Student: The target is a bacterial cupin type-2 domain-containing protein: MKKCVDYFKEAEFLEEALNKVTHIKTEELGSDVYYFKSGQVLDFHRHKSDQIFFVLKGEGTFYLEDQDGNTEQYDVRPGFSMLAPKTVWHKLVNTGSDELIAVQVTYLPTDLEQKK

The starting antibody Fv, numbered sequentially along each chain, is: VH: DVQLQESGPSLVKPSQTLSLTCSVTGDSITSSPWSWIRKFPGNRLEYMGYVDYDGDTSYNPSLKSRISITRDTSKNQYYLDLNSVTTEDTATYYCANNLGFYWGQGTLVTVSA VL: DIVLTQSPATLSVTPGNSVSLSCRASQSVSKELHWYQQKSHESPRLLIKFASQSVSGIPSRFSGSGSGTDFTLSINSVETEDFGMYFCQQTFTRYRTFGGGTKLEIK

Folding the sequences together gives this model.
């Protein structure tokens, strides 16, 4: 298990889809880094755990959708942190012209009600 | 090098459940969302839903009470179940990856007594 | 629900001429609009992603433009293999709707 990661040195971008990489994971905490070429999308999905995203490089748009269909939208850049509350649909899009790097942290399991 | 292939029955009786399998090779089904899409007679496409990175699903609201998409990561397969079918569910059913870079060949399912 | 309206429904063209196909969204989908071609007895093929981005293996005569609600697929110098259905799809929402299609046929 890695305890320290340089997300810029480890970066790898894919042509057809974003690259999701898990470098750090314990029994209780998970962290994924997402590498996006321009226009690539982490499509709408949700988890039973709260997630926090951090933008490390580039520009993006972060979307939330609740169970009633109400939506929120935030333009994000390095230094932004974004909350994806549990059970809320979220999407992150590289809306810039350059590479986007975002890391998310959450508590595990993401299906907390199901417990394993 | 990613390939998808649909399998299942070509004929289903009204009120029964339509069940299809998509077999994926060349990529893991946990690496992206995977979709079911159908094409009706008359060339209309309908997005049915997807299973996401963690096995959660998003369904077309018009199908929500009848549709189930599941997966088996050990077989690298995902599945469509559509309950209580009628003749209006007659269509060619496709599996596809999230953005549609890869599609299966399609399988025609006819709903008829 | 985001409705995608494609026009015209049918487009007759002599090979060698250029054409434009329209897709209009009922509300903004930003640049999350994609174009597919489907020939008889084949699966759909992705032509243009994110309104205007090229796709590997697709001839350069296909191009896309637009953002928000109005999108265009252009085919410069149509070839006989281009006959078939053309669909737009939005992925802005998780319901991912398709347009009704444009049939491209020989004049």
């Amino acid at each position: 298990m890695k305890k320290c990661v340089d997300y810029f040195k480890e970066a790898e971008f894919l042509e057809e889809a974003l690259n999701k990489v898990t470098h750090i994971k314990t029994e209780e905490l998970g962290s994924d880094v997402y590498y996006f070429k321009s226009g690539q999308v982490l499509d709408f999905h949700r988890h039973k755990s709260d997630q926090i995203f951090f933008v490390l490089k580039g520009e993006g748009t972060f979307y939330l959708e609740d169970q009633d269909g109400n939506t929120e939208q935030y333009d994000v850049r390095p230094g932004f942190s974004m909350l994806a509350p549990k059970t809320v649909w979220h999407k992150l899009v590289n809306t810039g012209s350059d590479e986007l790097i975002a890391v998310q942290v959450t508590y595990l399991p993401t299906d907390l009600e199901q417990k394993k | 090098d990613v390939q998808l292939q649909e399998s299942g029955p070509s004929l289903v009786k009204p009120s029964q459940t339509l069940s299809l399998t998509c077999s994926v090779t060349g990529d893991s089904i946990t690496s992206s969302p995977w979709s079911w899409i159908r094409k009706f007679p008359g060339n209309r496409l309908e997005y049915m839903g997807y299973v996401d990175y963690d096995g959660d699903t998003s369904y077309n609201p018009s199908l929500k009470s009848r549709i189930s998409i599941t997966r088996d990561t050990s077989k690298n397969q995902y599945y469509l179940d559509l309950n209580s079918v009628t003749t209006e569910d007659t269509a060619t059913y496709y599996c596809a990856n999230n953005l549609g870079f890869y599609w299966g060949q399609g399988t025609l399912v006819t709903v008829s007594a | 629900d985001i409705v995608l309206t494609q026009s015209p429904a049918t487009l007759s063209v002599t090979p060698g001429n250029s054409v434009s196909l329209s897709c209009r969204a009922s509300q903004s989908v930003s640049k999350e609009l994609h174009w597919y071609q489907q020939k008889s007895h084949e699966s759909p093929r992705l032509l243009i992603k994110f309104a205007s981005q090229s796709v590997s293996g697709i001839p350069s005569r296909f191009s896309g433009s637009g953002s928000g609600t109005d999108f265009t697929l252009s085919i410069n110098s149509v070839e006989t293999e281009d006959f078939g259905m053309y669909f737009c799809q939005q992925t802005f929402t998780r319901y991912r709707t398709f347009g009704g299609g444009t049939k491209l046929e020989i004049k």

Tutor: All the structures and outcomes here are computed predictions about the interface, not measurements.

Student: VL Q53, in CDR-L2, just grazes target S38 and G39. What does Q to M at position 53 do to the strength of the complex?

Tutor: It is predicted to strengthen it, so this variant becomes the template. M53 packs against target G39 and T95, which probably suit a flexible, nonpolar side chain. The pose also shifts, and VL S30 and E32 gain hydrogen bonds to target Q73 and Y63, respectively.

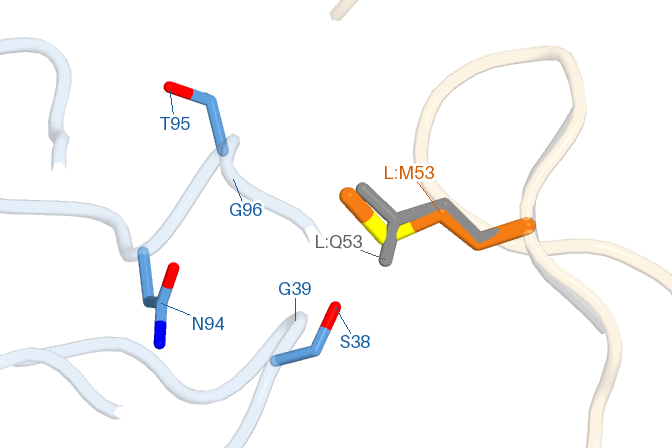
VL Q to M at position 53 near target G39 and T95, with the old binder laid onto the new pose (old side chain gray, new orange, target blue). These views use one predicted model apiece and draw its polar contacts as dashes; only those that persist from model to model count as bonds in the text.

Student: VH Y50 hydrogen-bonds to the backbone of target F44, and VL framework residue K49 brushes target S38 and G39. Is the binder worse after Y to S at VH position 50 and K to H at VL position 49?

Tutor: Yes, it is predicted to bind worse. VH S50 has no lasting contact, and VL H49 only skims target G39. Serine is probably too short to reach the backbone, though either mutation could contribute.

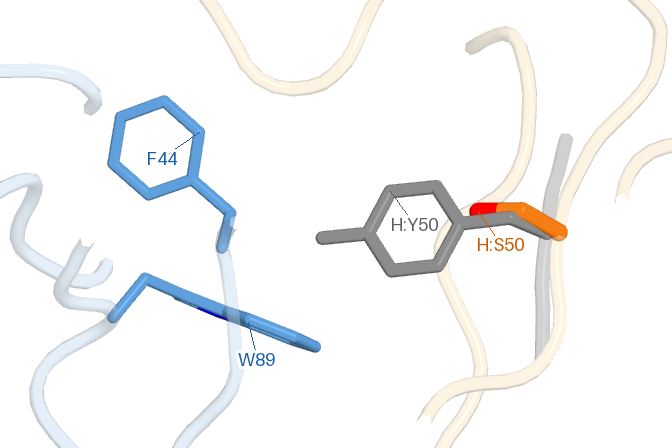
VH Y to S at position 50, with target F44 and W89.

Student: VH D54 hydrogen-bonds to target H47 and lies near the like-charged target D111. Is a variant with D to N at position 54, plus Y to K at VH position 50, going to bind worse?

Tutor: Yes, far worse in the prediction. No reliable pose emerges, so contacts cannot explain it. Both variants replacing VH Y50 do poorly, which suggests it matters, but neither changes it alone.

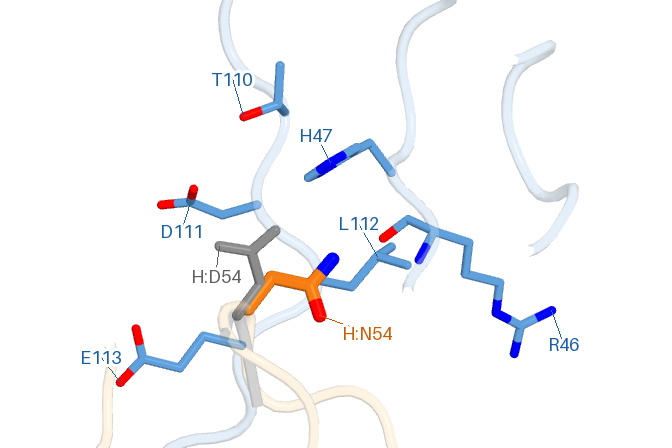
VH D to N at position 54, laid onto the earlier pose near target R46, H47 and D111.

Student: VH P33, in CDR-H1, hardly meets target D43, and VH G100, in CDR-H3, has no stable contact. P to N at position 33 and G to N at position 100: keep or toss?

Tutor: Keep both in the template; predicted binding improves. N33 packs on target D43 and hydrogen-bonds to the target F44 backbone, while N100 brushes target E16 and A17. VH Y53 and L99 also settle against D43. Asparagine offers hydrogen bonds that proline cannot, a plausible benefit, though the two mutations share the credit.

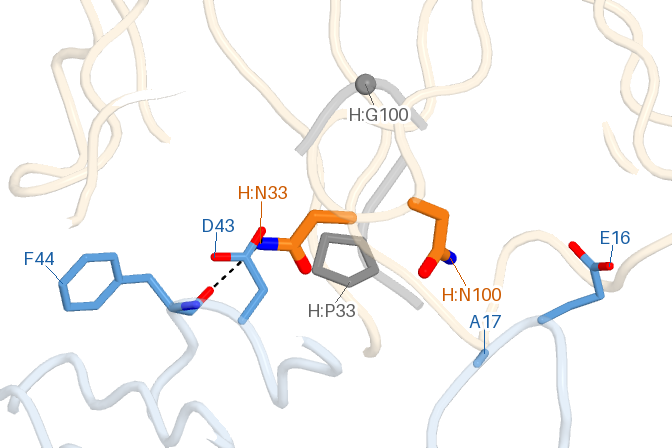
VH P to N at position 33 and G to N at position 100, with target E16, A17, D43 and F44.

Student: VH Y53 rests on target L42, D43 and H45 and hydrogen-bonds to the D43 backbone. What does Y to D at position 53 do to the complex?

Tutor: It weakens it in the model. D53 packs on and hydrogen-bonds to target H45 but loses the other contacts. A small acid apparently cannot replace the ring's broad surface.

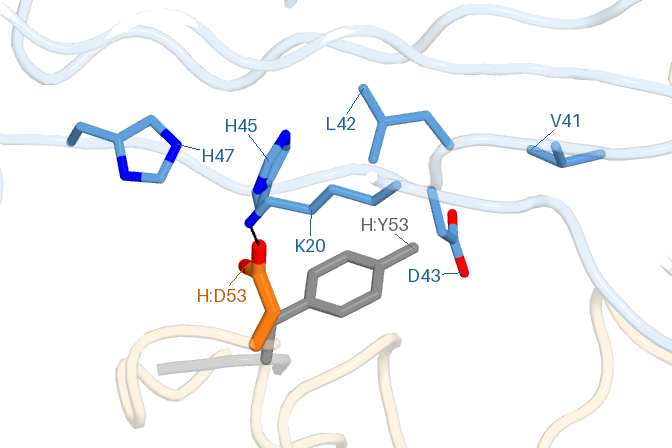
VH Y to D at position 53, with target L42, D43 and H45.

Student: VL F50 lies against target G39, V41 and V93, and VL Y95 grazes target E65 and Q67. Is the binder worse after F to W at position 50 and Y to F at position 95?

Tutor: Yes, it is expected to bind much worse. W50 keeps that packing and adds a hydrogen bond to the target G39 backbone, while F95 has no steady partner. However, VL M53 leaves G39, VL S30 loses target Q73, and VH L99 loses target D43. The larger ring may displace its neighbors.

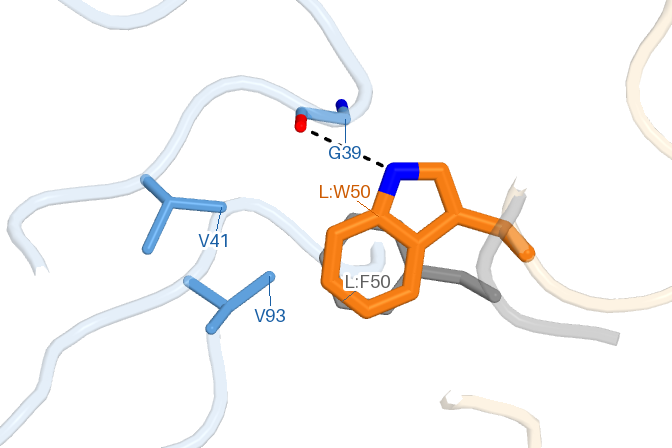
VL F to W at position 50, with target G39, V41 and V93.

Student: VH N33 engages target D43 and F44, while VL T93 skims target F44, E65 and T71. Will N to S at VH position 33 with T to S at VL position 93 bind worse?

Tutor: Yes, the prediction is far worse. VL S93 gains a hydrogen bond to target E65, but VH S33 scarcely reaches target D43 and loses the F44 backbone bond. That loss is the likelier cause, though it is not isolated.

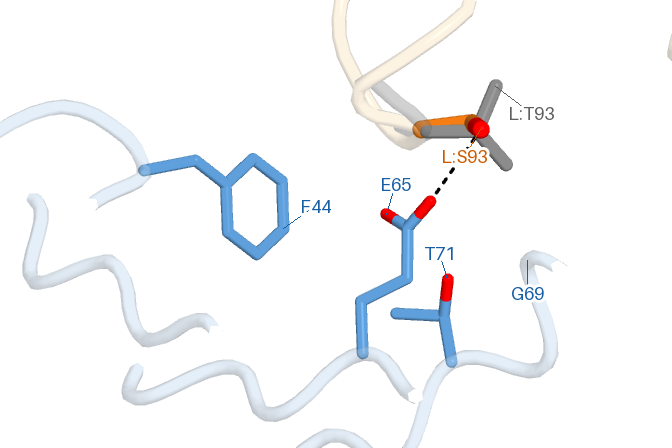
VL T to S at position 93, with target F44, E65 and T71.

Student: VL R94 packs on target F44, E65 and W89, forms a salt bridge with E65, and hydrogen-bonds to the target D66 backbone. R to M at VL position 94, with Y to K at VH position 53, the ring on target L42, D43 and H45: keep or toss?

Tutor: Toss; predicted binding falls sharply. The pose is different, with VH K53 holding nothing and VL M94 over by target K48 and D111 to E113. Losing both a ring and a salt bridge probably removes the original pose's anchors.

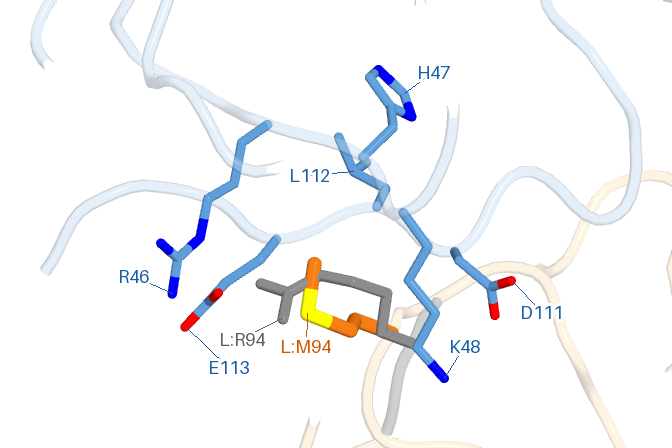
VL R to M at position 94 near target K48, D111, L112 and E113, with the old binder laid onto the new pose.

Student: VH Y102 hydrogen-bonds to target E16, VL F50 covers target G39, V41 and V93, and VL Y95 brushes target E65 and Q67. What happens with Y to G at VH position 102, F to E at VL position 50 and Y to F at VL position 95?

Tutor: The modelled complex is much weaker and has no dependable pose. A charge against valines is likely unfavorable, but the three effects cannot be separated.

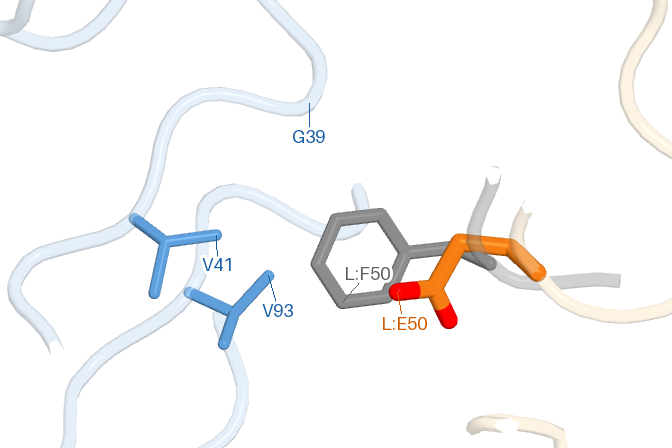
VL F to E at position 50, with target G39, V41 and V93.

Student: VH T57 has no regular contact, and VL M53 packs on target G39 and T95. Is the binder worse after T to K at VH position 57 and M to Q at VL position 53?

Tutor: Yes, far worse by prediction. VH K57 finds no partner, VL Q53 again only grazes target S38 and G39, and VL R94 loses its bond to target D66. This fits the earlier preference for methionine, though the lysine may add to the drop.

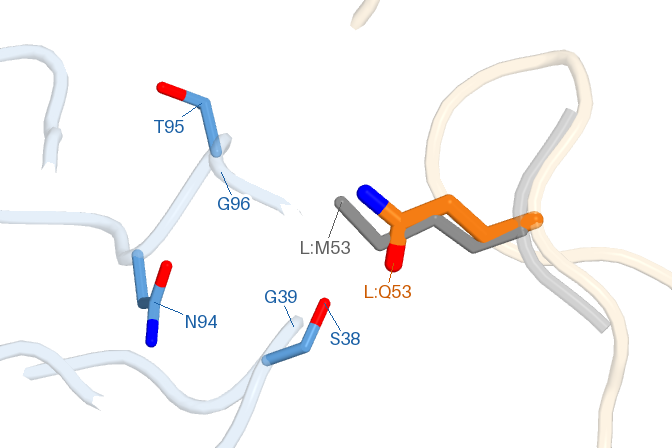
VL M to Q at position 53, with target S38, G39 and T95.

Student: In the template, VH D54 sits near target D111, and VL Y95 skims target E65 and Q67. Is D to E at VH position 54, with Y to F at VL position 95, going to bind worse?

Tutor: No, it is predicted to bind better and becomes the template. VH E54 hydrogen-bonds to target H47, probably helped by its extra reach, though D111 remains close. VL F95 packs on target G69, and VL R94 gains a bond to the target Q67 backbone. Either mutation may help, and the earlier setbacks containing F95 now look more attributable to its companions.

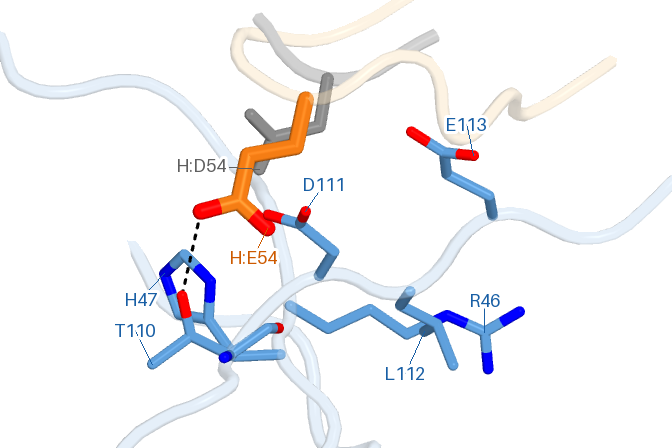
VH D to E at position 54, with target R46, H47 and D111.

Student: VH L99 packs on target V41 and D43. L to S at position 99: keep or toss?

Tutor: Either; predicted binding is about the same, so the template stays. S99 touches both only lightly, and VH Y102 and VL R94 lose hydrogen bonds. The contacts do not explain why this costs so little.

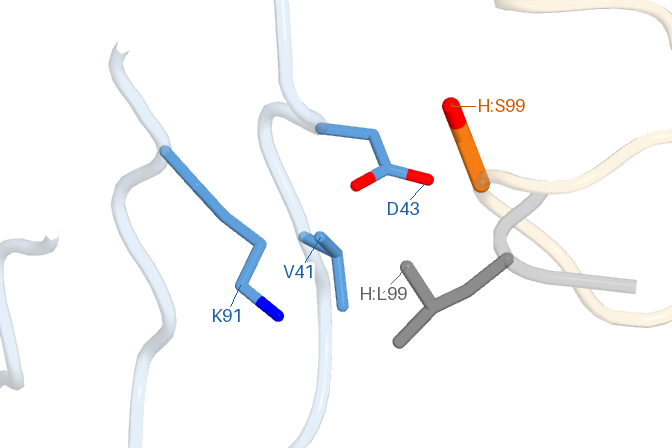
VH L to S at position 99, with target V41, D43 and K91.

Student: VL S30 hydrogen-bonds to target Q73. What does S to T at VL position 30 do, together with L to D at that same VH position 99?

Tutor: Nothing notable to predicted strength, and the template stands. VH D99 puts a like charge beside target D43, yet VH N33 and N98 gain hydrogen bonds to D43. VL T30 bonds to target Y63 instead, while VL R94 and F95 lose contacts. Gains and losses may cancel.

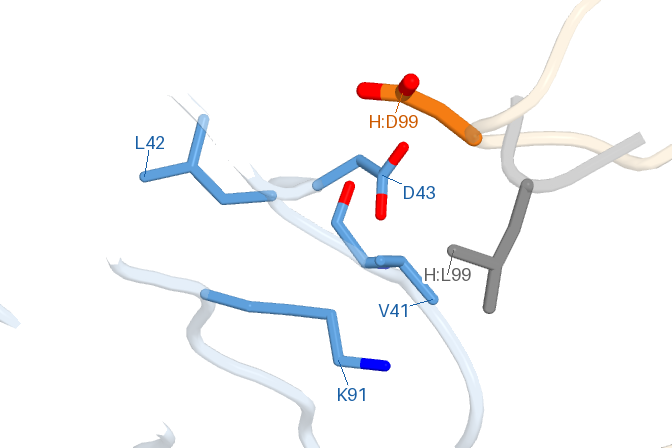
VH L to D at position 99, with target V41, D43 and K91.

Student: VH D52 packs on target H45, and VH Y102 hydrogen-bonds to target E16. Is the binder worse after D to I at position 52 and Y to H at position 102?

Tutor: Yes, computed binding is worse. I52 still meets H45, but VH Y53 loses its hold on target L42, D43 and H45, and H102 hardly reaches E16. The branched isoleucine may disturb its neighbor, and histidine may be too short.

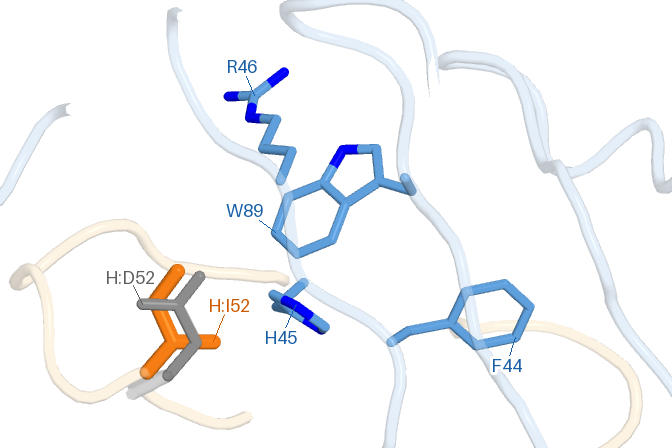
VH D to I at position 52, with target F44, H45 and R46.

Student: VL T93 grazes target F44, E65, G69 and T71, and VL F95 rests on G69. Will T to W at position 93 with F to N at position 95 bind worse?

Tutor: Yes, much worse in the model. W93 merely brushes target T71, and N95 has no lasting contact. VH N33 loses its packing on target D43, and VL S30 its bond to target Q73. Tryptophan's bulk may nudge the binder out of place.

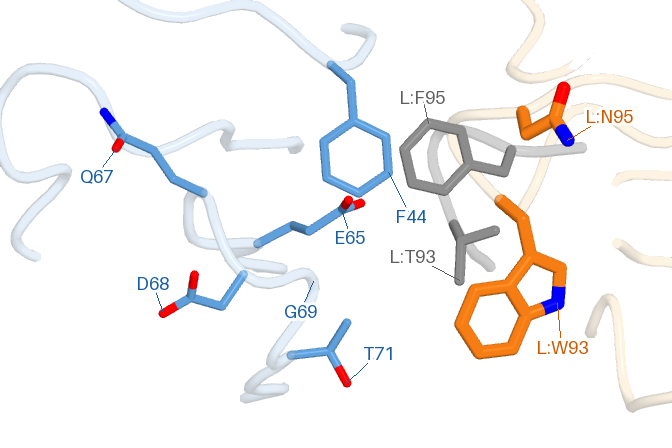
VL T to W at position 93 and F to N at position 95, with target E65, G69 and T71.

Student: VH N98 has no steady contact in the template, and VL S30 bonds to target Q73. N to K at VH position 98 and S to L at VL position 30: keep or toss?

Tutor: Toss; predicted binding is far worse. With no trustworthy pose, the cause is uncertain, but both mutations replace small polar side chains with longer ones that may not fit.

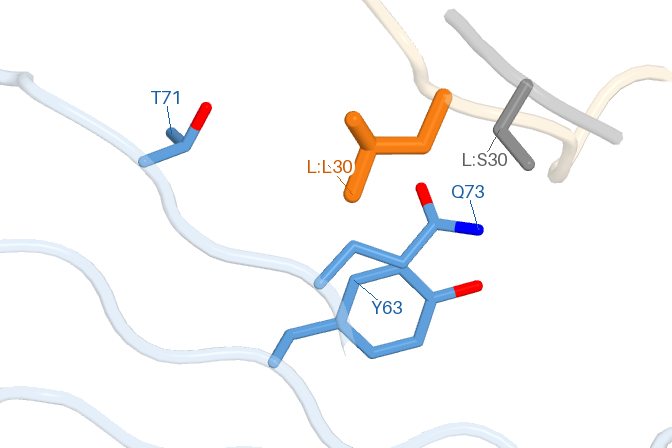
VL S to L at position 30, with target Y63, T71 and Q73.

Student: VH S32 has no stable contact, VH L99 packs on target V41 and D43, and VL F95 on target G69. What is the effect of S to N at VH position 32, L to S at VH position 99 and F to H at VL position 95?

Tutor: The complex is predicted to strengthen, and all three enter the template. VH S99 packs on target V41 and hydrogen-bonds to its backbone, while VH N33 and N98 gain bonds to target D43. VH N32 and VL H95 make no steady contact. Since S99 alone changes little, they may help indirectly.

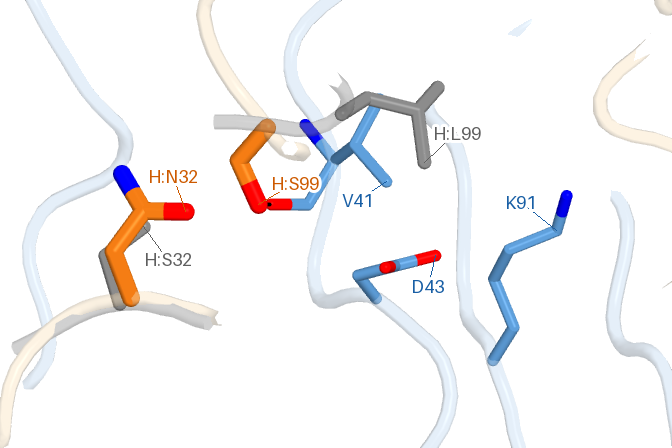
VH L to S at position 99 and S to N at position 32, with target V41, D43 and K91.

Student: Which design is best overall?

Tutor: This last template, predicted to bind far better than the start, with a confidently modelled interface. It carries VH N32, N33, E54, S99 and N100, plus VL M53 and H95: VH: DVQLQESGPSLVKPSQTLSLTCSVTGDSITSNNWSWIRKFPGNRLEYMGYVDYEGDTSYNPSLKSRISITRDTSKNQYYLDLNSVTTEDTATYYCANNSNFYWGQGTLVTVSA VL: DIVLTQSPATLSVTPGNSVSLSCRASQSVSKELHWYQQKSHESPRLLIKFASMSVSGIPSRFSGSGSGTDFTLSINSVETEDFGMYFCQQTFTRHRTFGGGTKLEIK

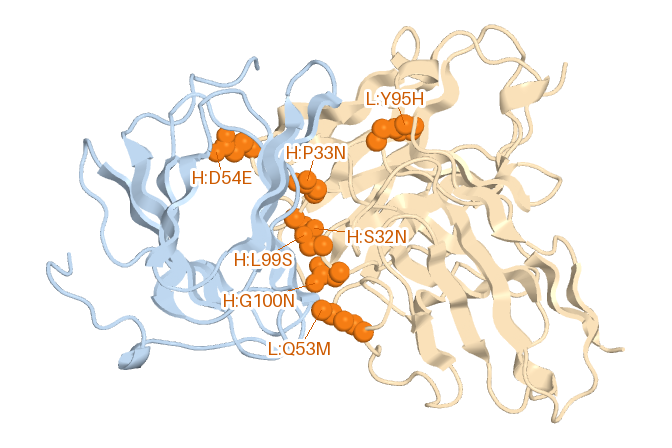
The whole final complex, with the target pale blue, the binder pale orange and the changed side chains as orange spheres.

Student: What does this target want from a binder?

Tutor: The predictions favor polar partners around target D43: asparagines at VH 33 and 98, and a salt bridge from VL R96. They favor tyrosines at VH 50, 53 and 102, reaching target F44, H45 and E16, respectively, and acids at VH 54 and 56 facing target H47 and R46. In VL, they favor F50 and M53 on the patch around target G39, a small polar residue at 30, E32 paired with target K91, and R94 paired with target E65. VH 99 is tolerant.

The predictions discourage shrinking those tyrosines or VH N33, replacing VL R94, adding bulk at VL 50 or 93, and placing a charge at VL 50. Most of these warnings rest on combined mutations; the clearest single-mutation evidence supports VL M53 and VH Y53.